# Designing an antibody Fv against a RelE/ParE family toxin

The target was a type II toxin-antitoxin system RelE/ParE family toxin from Bacteroidota.

Target sequence: MARLNWTDQSVLDLINIFDFIAKDSRRFAKITIGKIRDSAKNIRNYPLLGKIVSEINVVEIREVIIGNYRLIYLVVEKDRVDILTVFHSSRLLDIEEFKSRVGRGESHL

Starting Fv, with each chain numbered sequentially: VH: EVQLVESGGGLVQPGGSLRLSCAASGFTFSNYFMSWVRQAPGKGPEWVANITQKGDKKHYVDSVKGRFTISRDNAKNSLYLQMNSLRAEDTAVYYCARRALSGSYYDYWGQGTLVTVSS VL: DIQMTQSPSSLSASVGDRVTVTCRASEFFFDDLNWYQQKPGKAPKVLIYAIDRLESGVPSRFSGSGSGTDFTLTISSLQPEDFATYYCQQSFLAESTFGQGTKLEIK

Computed backbone of the complex, before any changes:
Amino acid sequence: MARLNWTDQSVLDLINIFDFIAKDSRRFAKITIGKIRDSAKNIRNYPLLGKIVSEINVVEIREVIIGNYRLIYLVVEKDRVDILTVFHSSRLLDIEEFKSRVGRGESHL
Amino acid sequence: EVQLVESGGGLVQPGGSLRLSCAASGFTFSNYFMSWVRQAPGKGPEWVANITQKGDKKHYVDSVKGRFTISRDNAKNSLYLQMNSLRAEDTAVYYCARRALSGSYYDYWGQGTLVTVSS
Amino acid sequence: DIQMTQSPSSLSASVGDRVTVTCRASEFFFDDLNWYQQKPGKAPKVLIYAIDRLESGVPSRFSGSGSGTDFTLTISSLQPEDFATYYCQQSFLAESTFGQGTKLEIK
């Protein structure tokens, strides 16, 4: 079972999603964040079942849809999954920003 | 080695102010969420405040909102807590704590600095 | 808000005993349940993170388990250096809550 790692950007994304929903309902914001994190934990068992992100077309970069959110992750070897970003599915992926940030991701340590 | 060193604690009267500092070394400070956690005598720890890597989001326990301000200076590898309108119930040892990258736990803590609020 | 309730508040045990401490969360939980040890005059030190994962350098006699809202810390064979207070802790994004603690005294 792969280790799940939430990158800096993905944690900030979750905080932003929470803050947006919590303007109307803190309880619903908690439920929404919980569903996203629970679904992310399921990736640990089957890291390659997520769809390849068509905008990027790299076999290790996968996505799952959770309600109205896209969660994009990187399979790092067979024992780690990095959650790279989470955002509302109505938004377009900013491909150049994403590629730039992923190129820096290994320096977190 | 990772080190966190708090300073700025002391004795203050109710309504007074103190500014706590935490000097960080041995790691890339700007990569981490940082928190203040306090512990009143004979009690368990209580999370006080959190700040994100760039300082763009700050979070507080309800009892200190509007009175305490967390901040960081990444160029100086320093974390701060400005404490205003202090109350007797703010008396505690204040710890600087680093949030782990791989989980929502505190992997390194400083030695703590004592804040005593009494008349 | 999340409340973390530990049981028992204190216990006494002998070297070599198997010791169990429990923690109950009041609300829905997200698998970020952690355990800390604190000795007098020292800061807390993490033992277990993510329910059952042992922090580097922590002796293998410590283990964590649990699901839903109920969690346990187990010391399989108590050592003299394990005399301390133990805290469970949960985080939700940036916010954090600790239990009130379990004081372990050696007979």

All structures and effects on binding described here were computed, not measured.

## Design 1: heavy-chain Asp56 to Lys, light-chain Phe92 to Trp

Heavy-chain Asp56, in CDR-H2, grazed the target's Leu12. Light-chain Phe92, in CDR-L3, packed against the target's Phe18, Lys30 and Ile33.

The binder bearing both mutations was predicted to engage the target far less tightly than the starting Fv, which remained the running best. No reliable complex emerged. The larger indole may have crowded its site, but the charge reversal could also have been responsible.

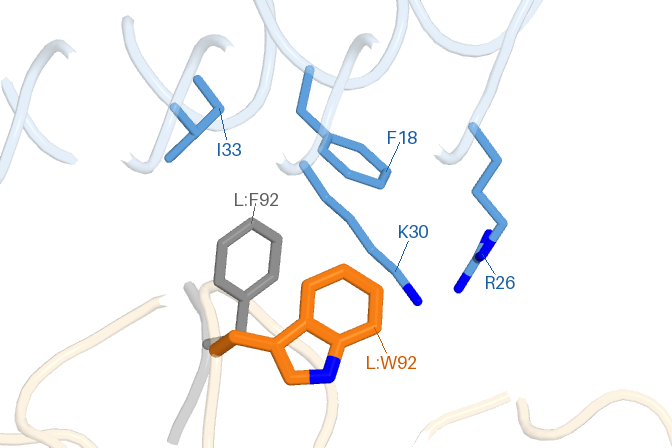
Light-chain Phe92 to Trp near target Phe18, Arg26, Lys30 and Ile33, with the old side chain gray, the new one orange and target residues blue. Dashes in these pictures mark polar contacts in a single prediction; only those that persist from model to model count as bonds in the text.

## Design 2: heavy-chain Phe33 to Trp, Leu101 to Glu and Ser102 to Gly

Phe33, in CDR-H1, rested on the target's Val11 and Ile15. In CDR-H3, Leu101 brushed target Trp6 and Asp8, and Ser102 brushed target Asn5.

These mutations strengthened predicted binding, and all three were carried forward. Trp33 extended the packing to target Leu12, and the Gly102 backbone hydrogen-bonded to target Asp8. Glu101 packed against and hydrogen-bonded to target His108, though it lay near the like-charged Asp8. Heavy-chain Lys57 lost its packing on target Ile15. Broader nonpolar coverage and a closer backbone approach plausibly helped, but the contributions could not be separated.

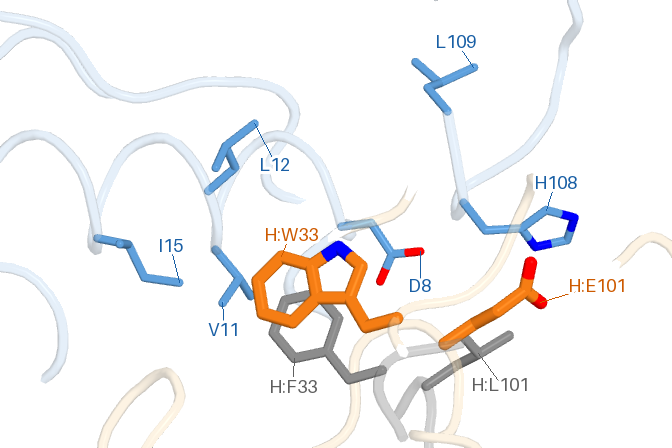
Heavy-chain Phe33 to Trp and Leu101 to Glu, with target Asp8, Val11, Leu12, Ile15 and His108.

## Design 3: heavy-chain Gln53 to Arg, light-chain Phe30 to Glu and Glu95 to Asp

Heavy-chain Gln53 lightly touched the target's Asp8. Light-chain Phe30, in CDR-L1, packed on target Arg37, and Glu95 formed a salt bridge with target Arg26.

Versus the running best, this variant was predicted to be the weaker binder and was dropped. Arg53 and Glu30 made salt bridges with target Asp8 and Lys41, respectively, while the shorter Asp95 held no steady contact. The new ion pairs apparently did not repay the loss of the ring and the old bridge.

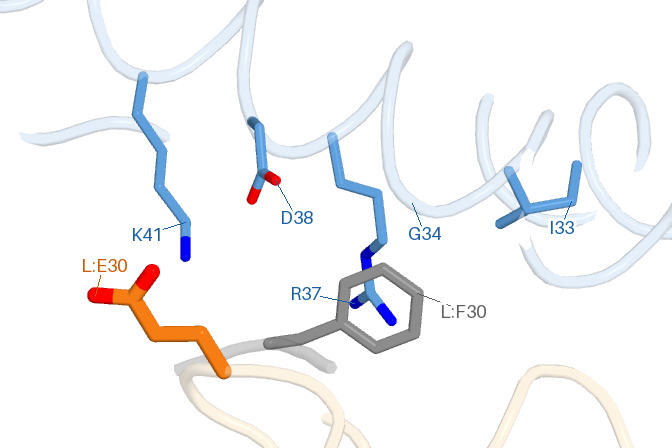
Light-chain Phe30 to Glu, with target Ile33, Arg37, Asp38 and Lys41.

## Design 4: heavy-chain Thr52 to Ser, light-chain Phe92 to Asp

Heavy-chain Thr52 skimmed the target's Leu12, while light-chain Phe92 lay against target Phe18 and Ile33.

In this binder, the mutations greatly reduced predicted binding and were discarded. The complex could not be modelled with confidence. Burying a carboxylate against nonpolar side chains is costly, which made Asp92 a likely, though unproven, cause.

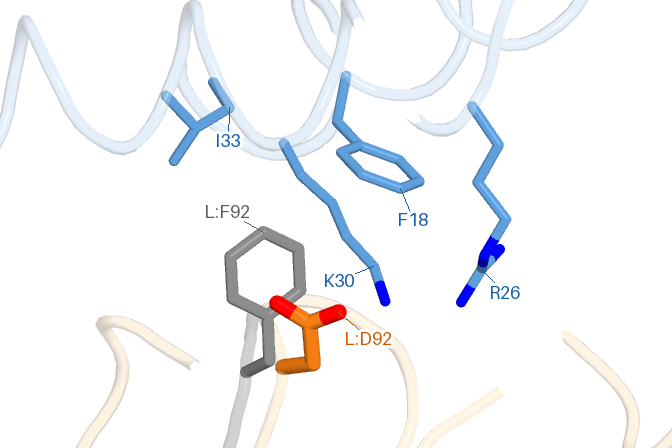
Light-chain Phe92 to Asp, with target Phe18, Arg26, Lys30 and Ile33.

## Design 5: heavy-chain Thr52 to Ser, light-chain Phe29 to Tyr and Phe92 to Ile

Heavy-chain Thr52 and light-chain Phe92 began with those same contacts, and light-chain Phe29 grazed the target's Lys30.

Predicted binding was sharply diminished, so the running best stood. Again no dependable pose was found. Isoleucine is nonpolar but may have fitted poorly in place of a flat ring. However, Ser52 was shared with Design 4 and could have harmed both.

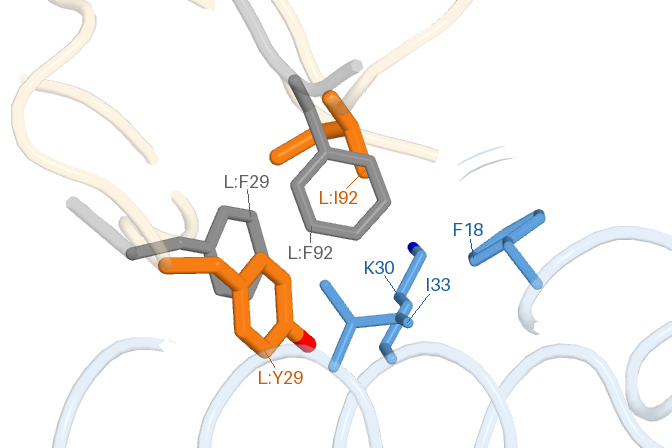
Light-chain Phe29 to Tyr and Phe92 to Ile, with target Phe18, Lys30 and Ile33.

## Design 6: light-chain Phe92 to Tyr

Phe92, packed against the target's Phe18 and Ile33, was now mutated alone.

The computed verdict was beneficial, and this design became the running best. Tyr92 packed on the same residues, so its contacts did not explain the gain. They did show that the site could accommodate a hydroxyl on the existing ring.

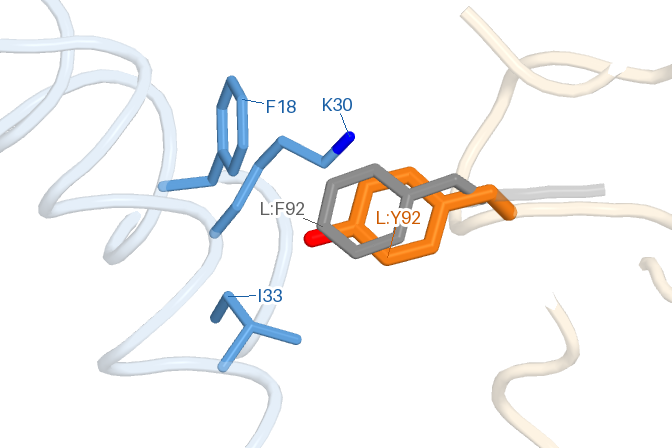
Light-chain Phe92 to Tyr, with target Phe18, Lys30 and Ile33.

## Design 7: heavy-chain Glu101 to Leu, light-chain Phe30 to Asp and Asp32 to Asn

In the running best, heavy-chain Glu101 only brushed the target's Asp8. Light-chain Phe30 packed on target Trp6, Leu14 and Arg37, and Asp32 had no stable partner.

The binder bearing these mutations was predicted to engage the target less tightly and was set aside. Asp30 formed a salt bridge with Arg37 but left Trp6 and Leu14. Leu101 made only glancing contacts, and Asn32 no lasting ones. Also lost were the hydrogen bonds from heavy-chain Gln53 to target Asp8 and from the light-chain Phe29 backbone to Arg37, along with the salt bridge from light-chain Asp31 to target Lys41. Removing the ring may have loosened CDR-L1.

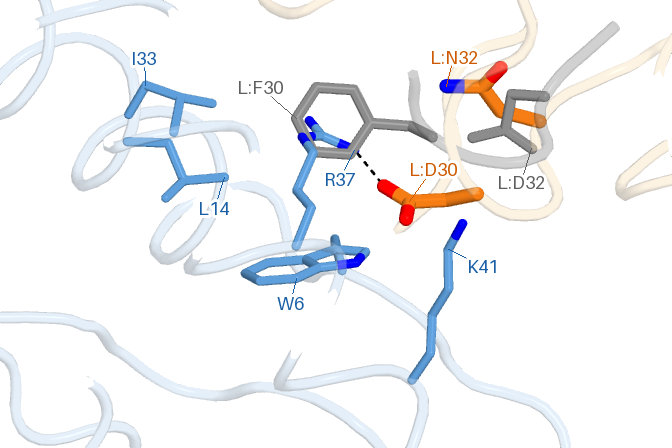
Light-chain Phe30 to Asp and Asp32 to Asn, with target Trp6, Leu14, Arg37 and Lys41.

## Design 8: heavy-chain Gly103 to Asp, light-chain Glu27 to Trp and Phe30 to Glu

Heavy-chain Gly103 skimmed the target's Asp8. Light-chain Glu27 formed a salt bridge with target Lys30, and Phe30 covered target Trp6, Leu14 and Arg37.

The mutations markedly weakened predicted binding and were not kept. Neither Asp103 nor Trp27 found a steady partner. Glu30 paired with target Lys41 but sat near the like-charged target Asp38, while light-chain Asp31 lost its own bridge to Lys41. The Phe29 backbone bond and the packing of heavy-chain His59 on target Ile15 also disappeared. The new acid seemed merely to replace an existing ion pair, at the expense of packing.

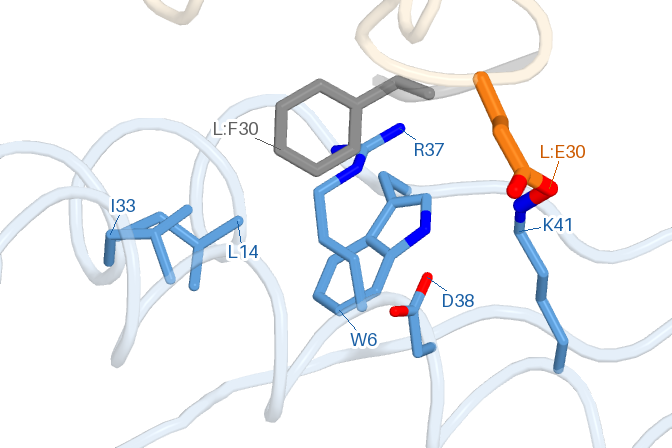
Light-chain Phe30 to Glu, with target Trp6, Leu14, Arg37, Asp38 and Lys41.

## Design 9: heavy-chain Gln53 to Asn

Gln53, in CDR-H2, hydrogen-bonded to the target's Asp8.

Versus the running best, the variant was predicted to be about an equally good binder, and Gln53 stayed. The shorter amide made no steady contact, suggesting that this hydrogen bond contributed little.

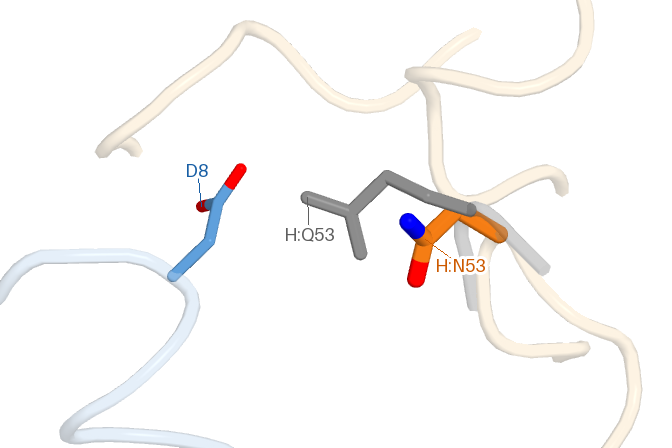
Heavy-chain Gln53 to Asn, with target Asp8.

## Design 10: light-chain Glu27 to Trp

Glu27, the CDR-L1 partner of the target's Lys30, was mutated by itself.

In this binder, the mutation greatly reduced predicted binding and was rejected. Trp27 made no lasting contact. Light-chain Phe29 gained packing on target Gly34 but lost its backbone bond to target Arg37, Phe30 left target Leu14, and heavy-chain His59 left target Ile15. The salt bridge may have positioned the loop, or the indole may have disturbed it. Either way, this mutation alone could account for a loss like that of Design 8.

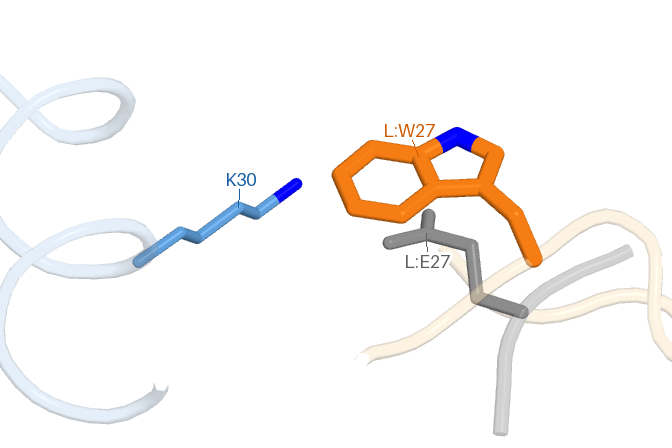
Light-chain Glu27 to Trp, with target Lys30.

## Design 11: heavy-chain Thr52 to Val, light-chain Ala94 to Gly

Heavy-chain Thr52 lightly touched the target's Leu12, and light-chain Ala94 lightly touched target Ile15.

Predicted binding was enhanced, and both mutations entered the running best. Val52 had no steady target contact and Gly94 still only grazed Ile15, but heavy-chain Lys57 regained its packing on Ile15. The benefit was probably indirect, perhaps through a better seating of the loops, and could not be assigned to either mutation.

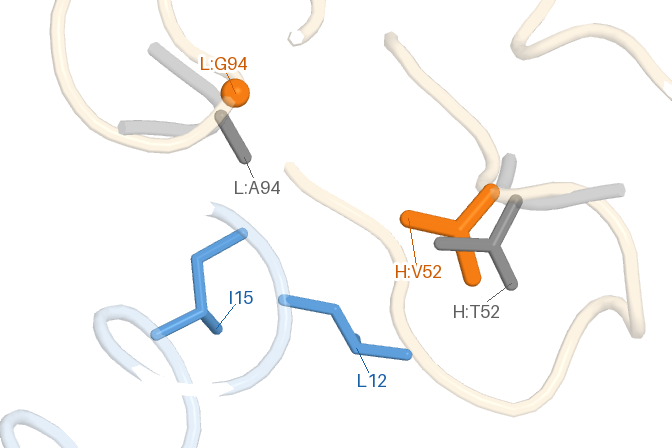
Light-chain Ala94 to Gly and heavy-chain Thr52 to Val, with target Leu12 and Ile15.

## Design 12: heavy-chain His59 to Tyr, light-chain Leu93 to Phe

Heavy-chain His59 brushed the target's Ile15. Light-chain Leu93, in CDR-L3, nestled among the target's helical residues Leu14, Ile15, Phe18 and Ile33.

The computed verdict was strongly detrimental, and the pair was dropped. No trustworthy complex was obtained. Both mutations added bulk near Ile15 and may have overfilled a snug site.

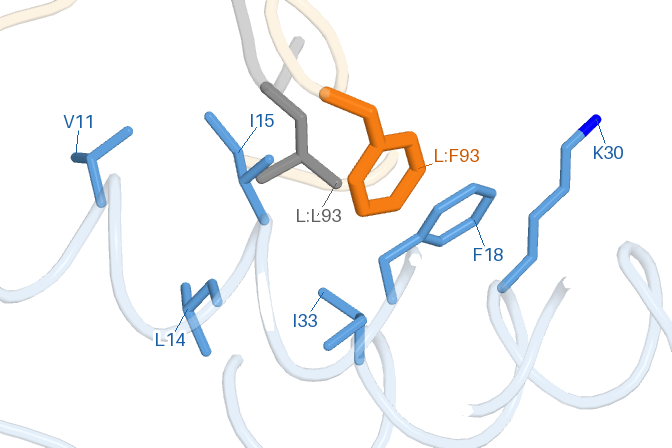
Light-chain Leu93 to Phe, with target Leu14, Ile15, Phe18 and Ile33.

## Design 13: heavy-chain Glu101 to Thr, light-chain Phe30 to Val and Leu93 to Thr

Heavy-chain Glu101 now hydrogen-bonded to the target's Asn5 and packed on its Thr7. Light-chain Phe30 rested on target Leu14 and Arg37, and Leu93 filled its nonpolar site.

The binder bearing these mutations was predicted to engage the target far less tightly and was discarded. Thr93 retained only Ile33, Val30 made no steady contact, and Thr101 shifted to target Leu109. Light-chain Tyr92 gained packing and a hydrogen bond at target Lys30, while Phe29 lost its packing there. The smaller side chains probably left the hydrophobic surface underfilled.

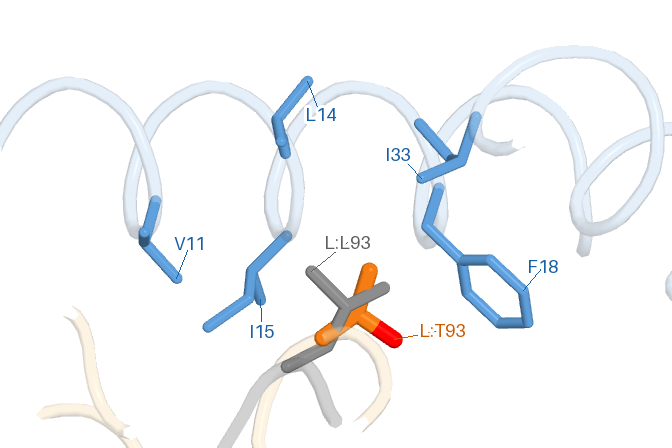
Light-chain Leu93 to Thr, with target Leu14, Ile15, Phe18 and Ile33.

## Design 14: heavy-chain Glu101 to Asp, light-chain Leu93 to Lys

Heavy-chain Glu101 contacted target Asn5 and Thr7, and light-chain Leu93 sat among target Leu14, Ile15, Phe18 and Ile33.

The mutations severely weakened predicted binding, leaving the running best unchanged. The variant had no well-defined pose. A charge in the leucine's nonpolar site was a plausible cause, although shortening the heavy-chain acid may have contributed.

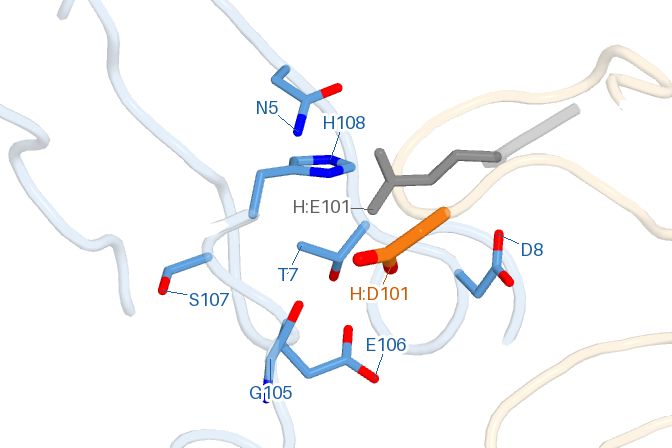
Heavy-chain Glu101 to Asp, with target Asn5, Thr7, Asp8 and His108.

## Design 15: heavy-chain Gly102 to Ala, light-chain Asp31 to Tyr and Arg53 to Lys

The heavy-chain Gly102 backbone hydrogen-bonded to the target's Asp8. Light-chain Asp31 paired with target Lys41, and Arg53, in CDR-L2, lay near the like-charged target Arg3.

Versus the running best, this variant was predicted to be much the weaker binder and was not retained. Ala102 only grazed target Asn5, Tyr31 packed on target Leu4 and Arg44, and Lys53 packed on Arg3. The new packing apparently could not replace the backbone bond and salt bridge.

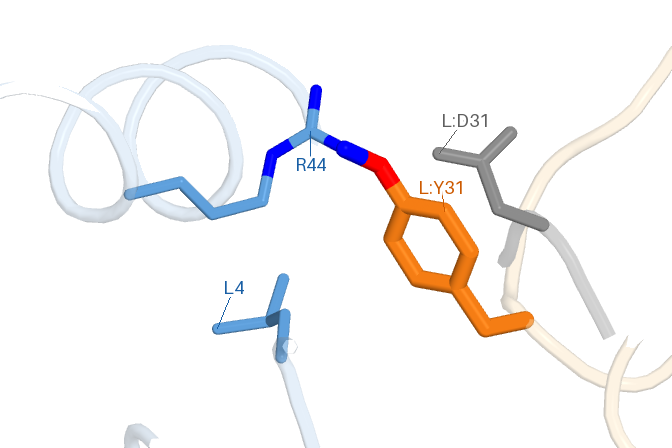
Light-chain Asp31 to Tyr, with target Leu4 and Arg44 and the old binder laid onto the new pose.

## Design 16: heavy-chain Gly102 to Ala, light-chain Phe30 to Glu and Arg53 to Lys

Heavy-chain Gly102 and light-chain Arg53 started beside target Asp8 and Arg3, as before. Light-chain Phe30 packed on target Leu14 and Arg37.

In this binder, the mutations greatly reduced predicted binding and were dropped. Glu30 formed a salt bridge with Arg37 but gave up the ring's packing, light-chain Phe29 left target Lys30, and Lys53 again lay against Arg3. Ala102 once more lacked the bond to Asp8, suggesting that even a methyl group hindered the backbone's approach.

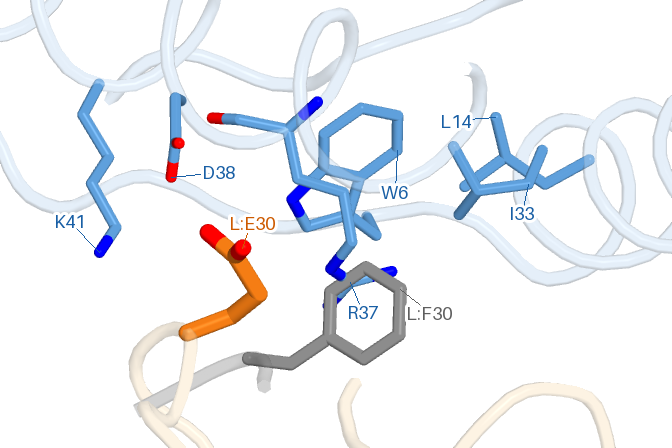
Light-chain Phe30 to Glu, with target Trp6, Leu14, Arg37 and Lys41.

## Design 17: heavy-chain Gly102 to Tyr, light-chain Tyr92 to Met and Gly94 to Leu

Heavy-chain Gly102 held its backbone bond to the target's Asp8. Light-chain Tyr92 by now only skimmed target Phe18, Lys30 and Ile33, and Gly94 grazed target Ile15.

Predicted binding was sharply diminished, and the running best stood. No reliable complex was found. Large side chains in place of both glycines may have caused clashes or changed the loop shapes, and the loss of the ring at 92 may have added to the damage.

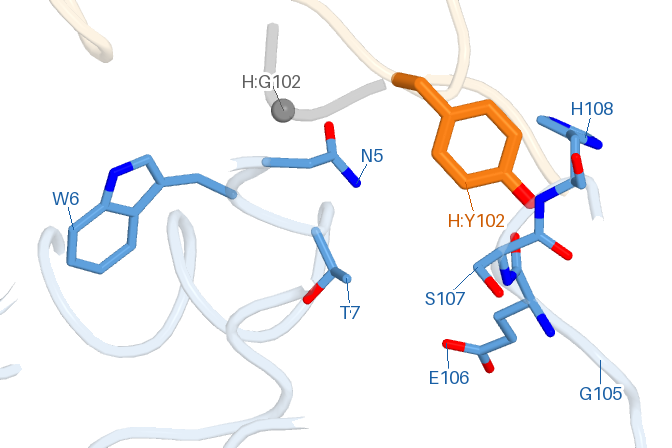
Heavy-chain Gly102 to Tyr laid onto the earlier design's pose, with target Asn5, Trp6, Thr7 and His108.

## The final design and the target's preferences

Design 11 was the best overall, with a confidently modelled interface and far stronger predicted binding than the starting Fv. It carried heavy-chain Trp33, Val52, Glu101 and Gly102, and light-chain Tyr92 and Gly94.

Final sequence: VH: EVQLVESGGGLVQPGGSLRLSCAASGFTFSNYWMSWVRQAPGKGPEWVANIVQKGDKKHYVDSVKGRFTISRDNAKNSLYLQMNSLRAEDTAVYYCARRAEGGSYYDYWGQGTLVTVSS VL: DIQMTQSPSSLSASVGDRVTVTCRASEFFFDDLNWYQQKPGKAPKVLIYAIDRLESGVPSRFSGSGSGTDFTLTISSLQPEDFATYYCQQSYLGESTFGQGTKLEIK

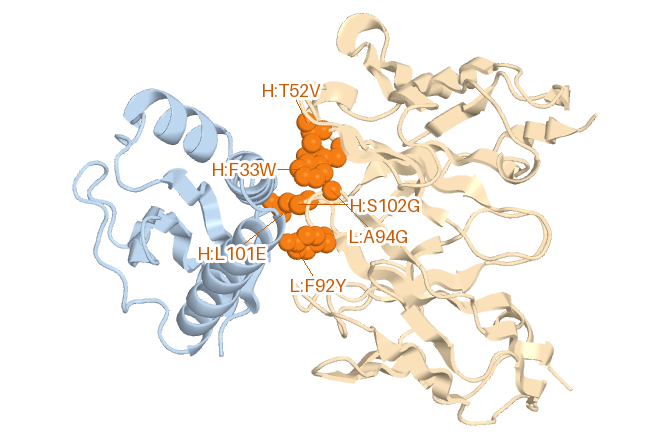
The whole final complex, with the target pale blue, the binder pale orange and side chains that differ from the start as orange spheres.

The predictions favored closely fitted nonpolar side chains on the target's helical face: light-chain Leu93 among Leu14, Ile15, Phe18 and Ile33, light-chain Phe30 on Leu14 and Arg37, and heavy-chain Trp33 on Val11 and Ile15. At light-chain 92, tyrosine was preferred to phenylalanine.

Around this core, they favored complementary charges, with light-chain Glu27 and Asp31 facing target Lys30 and Lys41, and heavy-chain Lys57 reaching target Asn16 and Asp19. Light-chain Phe29 added packing on Lys30 and a backbone bond to Arg37. In CDR-H3, Glu101 met target Asn5 and Thr7, and Gly102 offered its backbone to Asp8, whereas the hydrogen bond from heavy-chain Gln53 appeared dispensable.

The predictions argued most directly against tryptophan at light-chain 27. They also disfavored trading light-chain Phe30 for an acid or a smaller residue, making light-chain Leu93 larger, polar or charged, placing Trp or nonaromatic residues at light-chain 92, and adding a side chain at heavy-chain 102, although these mutations were only tested in combinations. New salt bridges did not rescue predicted binding in any design that gave up the Phe30 ring.